# Designing a minibinder for a DUF3240 family protein

The target was a DUF3240 family protein from Leptothrix ochracea: MSATATSVCLNLVLPLAMQDAVVDWLLGHPALQVEFSQHVVSARGPWVRLAPGEEEVQGSATRVQIQLIVERTLAQSITDEMERLFRGADGGYWLTPVERMGAFRVEGQQV

The starting design was an 87-residue minibinder: MPTEEENREFARRLRRSLVRVAKALGPENSEGAREFIAGVIYRRLRRRGIPISAEEAYELAEAAGDAVVSPEAQLILFQRLLRAARR

Folding the sequences together gives this model.
Amino acid sequence: MSATATSVCLNLVLPLAMQDAVVDWLLGHPALQVEFSQHVVSARGPWVRLAPGEEEVQGSATRVQIQLIVERTLAQSITDEMERLFRGADGGYWLTPVERMGAFRVEGQQV
Amino acid sequence: MPTEEENREFARRLRRSLVRVAKALGPENSEGAREFIAGVIYRRLRRRGIPISAEEAYELAEAAGDAVVSPEAQLILFQRLLRAARR
Repeated sequence: MSATATSVCLNLVLPLAMQDAVVDWLLGHPALQVEFSQHVVSARGPWVRLAPGEEEVQGSATRVQIQLIVERTLAQSITDEMERLFRGADGGYWLTPVERMGAFRVEGQQV
Repeated sequence: MPTEEENREFARRLRRSLVRVAKALGPENSEGAREFIAGVIYRRLRRRGIPISAEEAYELAEAAGDAVVSPEAQLILFQRLLRAARR
């Protein structure tokens, strides 16, 4: 039996200043019908360029991480689009497999 | 109907957001980055009920990029956004 997840979790890390703009883009995207979550992170590493001043002193950068579920068949095209649109921004993305997912609220007939 | 104060606040907040986004996208100012910013402008104005063409949205995105380094461009961007809000 080959039952595999049809979705992946797309993780974005972007400058905090872009958060609202990216959320607007996600909500308006015709191919994305996904739920997403977001949180602020302290980020370090090769994808992160520290701003002069506070970030250079701390050795880390404040960023937003946005996580969304994307259908596997769409993942390549969506990430290709993001690479084009967000070109130049300090950040990146990665995909993680979704082994299993579900919702707690069940819509349907009353008993 | 929005008040003049509400229009000024909208224009002020949107200008600030657009300049911050343009700065975060970096000095490369790629065609994709301009398209992204234009999309933000288009959606934000339409959501507020302000009619705008794709061409005007792109022109405002160019102005947002200029406003990263130019006080005159920041004023011009604000004035254009305010004029749009008054529609």

All structures and binding effects here were computed rather than measured, and could be mistaken.

The binder's second helix laid Phe36 against a hydrophobic patch formed by target Ala21, Val22, Trp25, Leu85 and Phe86. Around it, binder Glu35 made a salt bridge with target Arg84, and binder Arg44 and Arg47 paired with target Asp24. From the binder's first helix, Ala24 and Leu25 rested on target Met18. Each candidate was made from the running best, initially this design.

Candidate 1. The replacements p.Ala24Asp/p.Phe36Trp/p.Arg44Tyr altered residues touching, respectively, target Pro15 and Met18, the hydrophobic patch, and target Asp24. With them, predicted binding weakened sharply. No reliable pose emerged. A charge beside nonpolar residues, an oversized ring or the missing salt bridge could each have contributed.

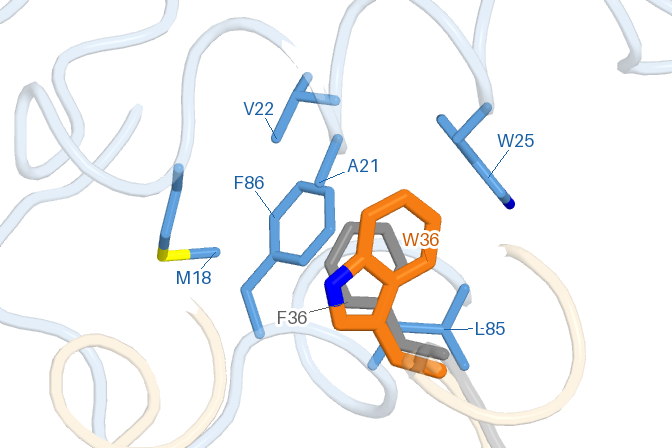
The p.Phe36Trp replacement, laid onto the earlier pose near target Trp25, Leu85 and Phe86, with the old side chain gray, the new one orange and target residues blue. Each close-up shows one of several predicted models, with close polar atoms joined by dashes; some don't hold up in repeat predictions, and the text doesn't count them.

Candidate 2. Before p.Ser30Trp/p.Gly32Tyr/p.Glu35Tyr, binder Ser30 touched target Arg87, while binder Gly32 grazed the target's Arg84 and Leu85, the partners of binder Glu35. The model indicated greatly impaired binding. The binder could not be placed confidently, perhaps because three aromatic rings crowded this edge or because its salt bridge was gone.

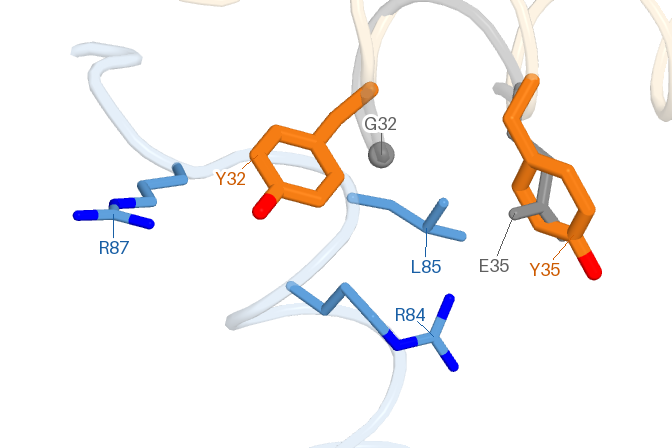
The p.Gly32Tyr/p.Glu35Tyr replacements with target Arg84, Leu85 and Arg87.

Candidate 3. The p.Ser30Asn variant changed only the serine lying against target Arg87. Its predicted binding was judged about equivalent, and the starting design stayed. The asparagine found no lasting contact, but binder Asn29 now touched target Arg87 and hydrogen-bonded to the target backbone at Leu85 and Arg87, possibly compensating.

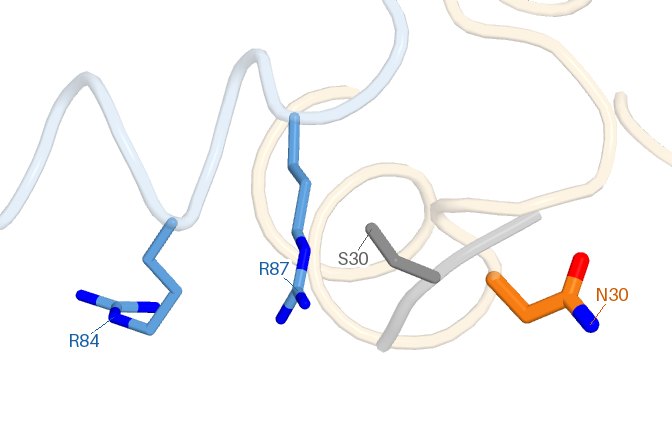
The p.Ser30Asn replacement with target Arg84 and Arg87.

Candidate 4. The p.Leu25Phe replacement enlarged a side chain resting on target Met18 and Phe86. Against the running best, it was predicted to lose on binding. The ring kept both partners and reached target Ala89, so the contacts alone did not explain the loss.

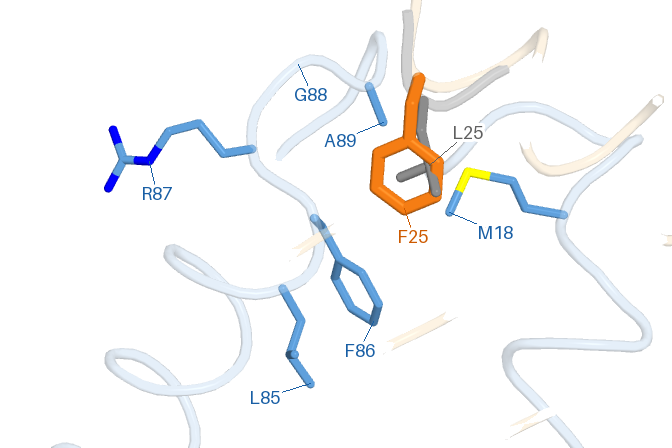
The p.Leu25Phe replacement with target Met18, Phe86 and Ala89.

Candidate 5. The p.Gly39Phe replacement added a ring at a second-helix position that had no stable target contact. With it, predicted binding improved, making this the running best. The ring lay against target Trp25 and Gly28, probably covering exposed nonpolar surface. Binder Asn29 also gained a hydrogen bond to the target's Arg84 backbone and contact with its Arg87, while binder Arg43 reached target Gly28.

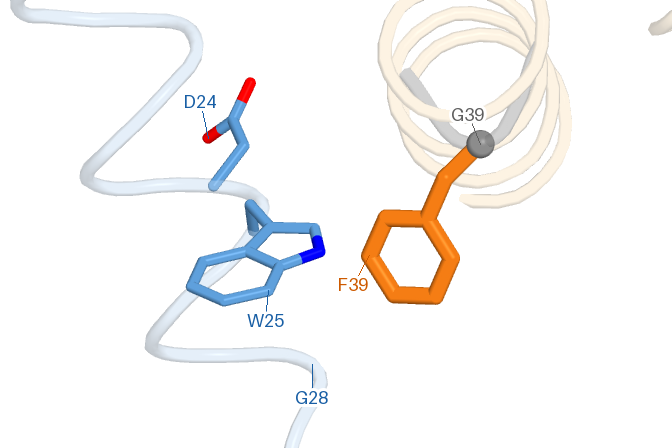
The p.Gly39Phe replacement with target Asp24, Trp25 and Gly28.

Candidate 6. In p.Ala24Gln/p.Ala38Ile/p.Pro51Asp, only the first position had steady target partners, Pro15 and Met18. The model reported severely impaired binding. The glutamine added target Ala17, and the other two still made no lasting contact. Bulk at binder position 24 or a disturbed binder fold might have been responsible.

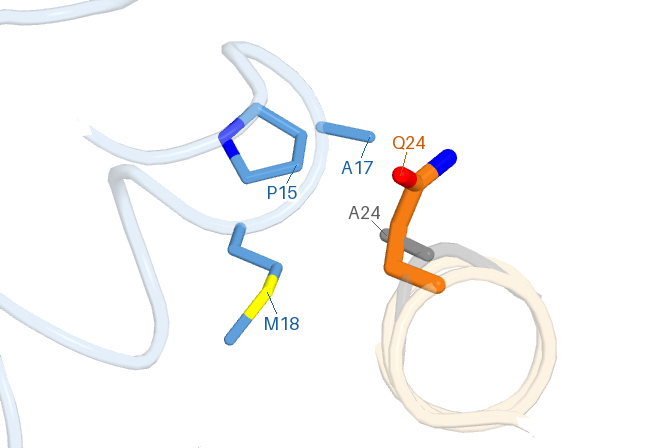
The p.Ala24Gln replacement with target Pro15, Ala17 and Met18.

Candidate 7. The p.Arg44Phe variant exchanged an arginine paired with target Asp24 for a neutral ring. Its computed binding was judged far worse. The phenylalanine found no steady partner, and binder Asn29 let go of target Arg84 and Arg87. This position probably needed its positive charge opposite the aspartate.

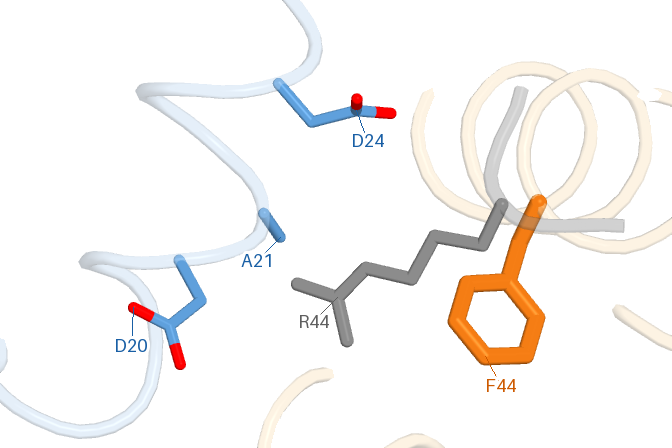
The p.Arg44Phe replacement with target Asp20, Ala21 and Asp24.

Candidate 8. The p.Ala24Phe replacement enlarged the small residue beside target Pro15 and Met18. Against the running best, it lost on predicted binding. The ring additionally reached target Ala89 and Asp90, while target Met18 traded binder Leu25 for binder Val21 and Phe36. The extra bulk may have shifted how the helices sat.

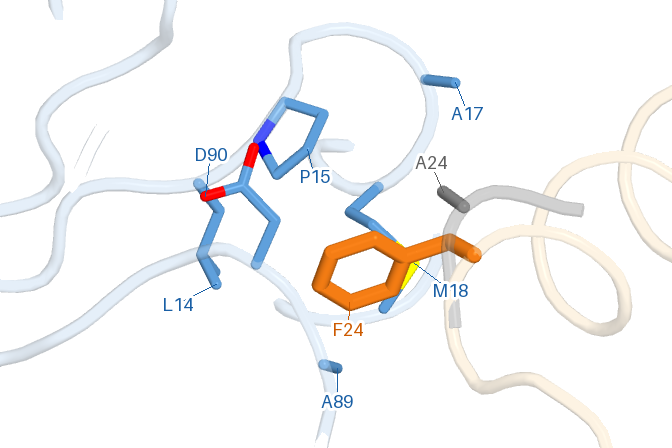
The p.Ala24Phe replacement with target Pro15, Met18, Ala89 and Asp90.

Candidate 9. The p.Glu35Trp replacement changed the glutamate that paired with target Arg84 and leaned on target Leu85. With it, modelled binding weakened greatly. The tryptophan only brushed that leucine, binder Asn29 lost its contacts, and binder Phe36 picked up target Met18. Losing the charge pair was a likely cause.

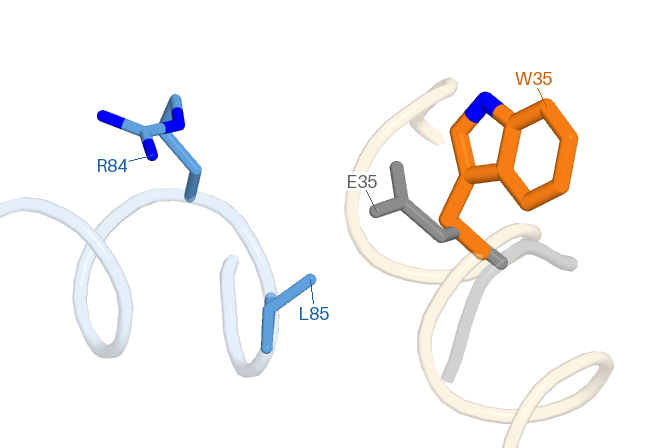
The p.Glu35Trp replacement with target Arg84 and Leu85.

Candidate 10. The p.Phe39Ala replacement put a methyl group where a ring had met target Trp25 and Gly28. The model indicated impaired binding. Alanine hardly reached the tryptophan, suggesting that the earlier gain owed more to the ring's packing than to simply removing a flexible glycine from the helix.

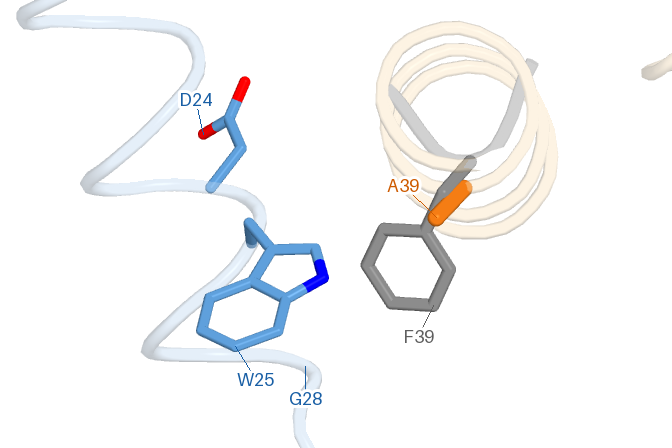
The p.Phe39Ala replacement with target Asp24, Trp25 and Gly28.

Candidate 11. Before p.Leu25Arg/p.Phe39Ile/p.Val40Ile, the leucine touched target Met18 and Phe86, the phenylalanine target Trp25 and Gly28, and the valine target Ala21. The variant's predicted binding was judged much worse. The arginine added a hydrogen bond to the target's Arg87 backbone, binder Ile39 switched to target Leu85, and binder Ile40 added target Trp25. A charge in nonpolar surroundings or the missing ring may have outweighed these additions.

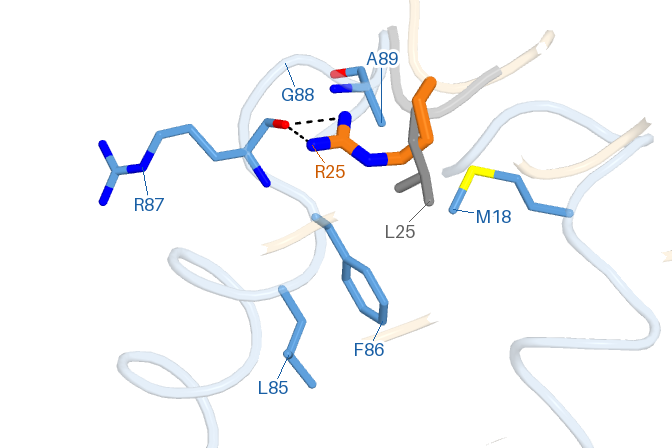
The p.Leu25Arg replacement with target Met18, Phe86 and Arg87.

Candidate 12. The p.Leu25Thr/p.Asn29Arg/p.Phe36Val replacements changed two hydrophobic residues converging on target Phe86, plus the loop asparagine bonded to the target's Arg84 backbone. Against the running best, they were predicted to lose heavily. No dependable pose was found. Shrinking both hydrophobic side chains plausibly hollowed out the interface, though the arginine could also have mattered.

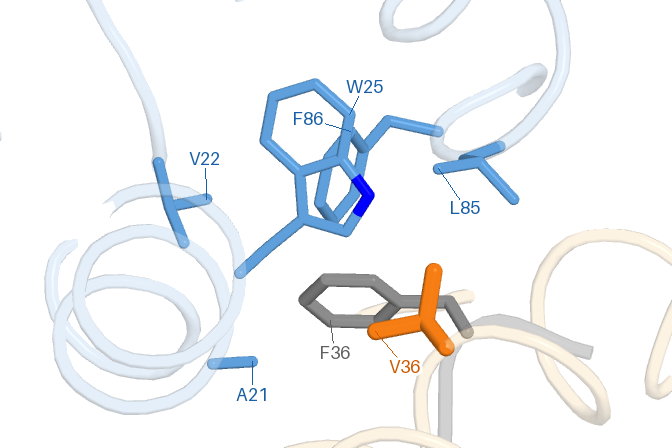
The p.Phe36Val replacement with target Ala21, Val22, Trp25, Leu85 and Phe86.

Candidate 13. The p.Glu35Asp replacement shortened the acid touching target Arg84 and Leu85. With it, predicted binding held roughly steady, and the running best kept glutamate. Aspartate preserved the salt bridge but gave up the leucine contact, and binder Asn29 disengaged. Tryptophan had suffered similar losses without keeping the bridge, so charge appeared to matter most here.

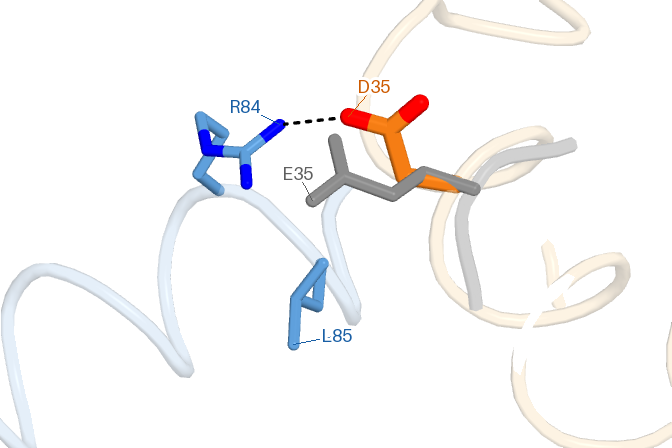
The p.Glu35Asp replacement with target Arg84 and Leu85.

Candidate 14. Before p.Ala33Arg/p.Tyr42His/p.Arg43Tyr, the alanine grazed target Leu85, the tyrosine had no steady partner, and the arginine touched target Gly28 and hydrogen-bonded to the target's Asp24 backbone. The model indicated improved binding, and all three were carried forward. Binder Tyr43 lay across target Asp24, Leu27 and Gly28, while the other two gained no contacts. Binder Phe39 reached target His29, although binder Arg47 lost its salt bridge. Broader aromatic packing was a plausible reason, but no replacement was tested alone.

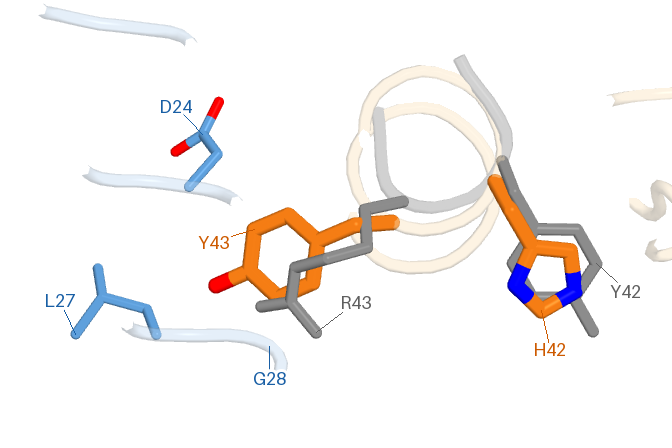
The p.Tyr42His/p.Arg43Tyr replacements with target Asp24, Leu27 and Gly28.

Candidate 15. The p.Ala24Trp/p.Gly32Val/p.Tyr43Gln variant changed the alanine on target Pro15 and Met18, the glycine near target Arg84 and Leu85, and the tyrosine across target Asp24, Leu27 and Gly28. Its computed binding was judged far worse. The tryptophan spread onto target Leu14, Val22, Phe86 and Ala89, and the valine pressed on the glycine's neighbors, but the glutamine kept only target Gly28. Binder Leu25 again lost target Met18, so disturbed seating or the missing tyrosine ring may have offset the new contacts.

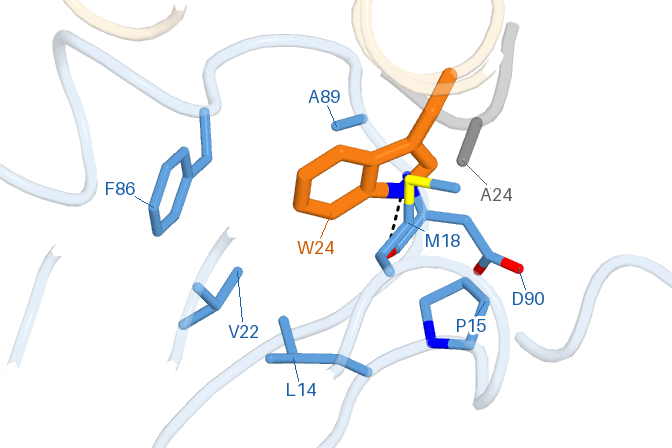
The p.Ala24Trp replacement with target Leu14, Pro15, Met18, Val22 and Phe86.

Candidate 16. The p.Phe36Ile replacement put a branched side chain in place of the ring on the hydrophobic patch. Against the running best, it was expected to lose on binding. Isoleucine kept target Trp25 and Phe86 but not Ala21, Val22 or Leu85, and was probably too small to span the patch.

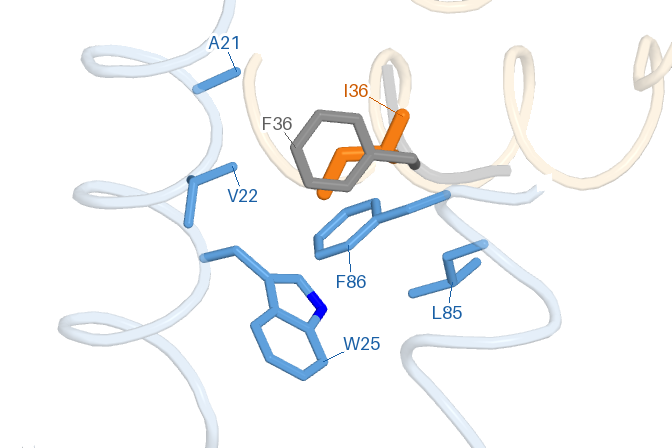
The p.Phe36Ile replacement with target Ala21, Val22, Trp25, Leu85 and Phe86.

The overall best was candidate 14, which carried p.Ala33Arg/p.Gly39Phe/p.Tyr42His/p.Arg43Tyr, had a confidently modelled interface and was predicted to bind better than the start: MPTEEENREFARRLRRSLVRVAKALGPENSEGRREFIAFVIHYRLRRRGIPISAEEAYELAEAAGDAVVSPEAQLILFQRLLRAARR

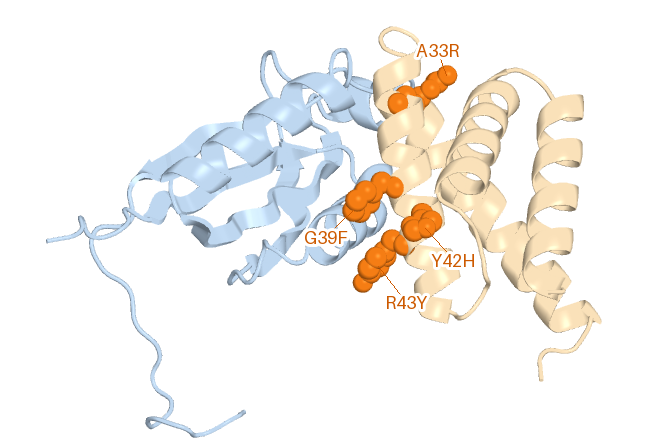
The final complex, with the target pale blue, the binder pale orange and side chains differing from the start as orange spheres.

The predictions favored an aromatic stripe along the binder's second helix: Phe36 on the hydrophobic patch, Phe39 on target Trp25 and Gly28, and, less certainly, Tyr43 on target Leu27 and Gly28. They also favored two flanking charge pairs, with glutamate or aspartate at binder position 35 facing target Arg84, and binder Arg44 facing target Asp24.

On the binder's first helix, they preferred modest nonpolar side chains, Ala24 and Leu25, against target Met18. The changes to avoid were enlarging those two residues, shrinking the phenylalanines at binder positions 36 and 39, and trading either charge pair for a ring. Touching more of the target did not by itself improve predicted binding.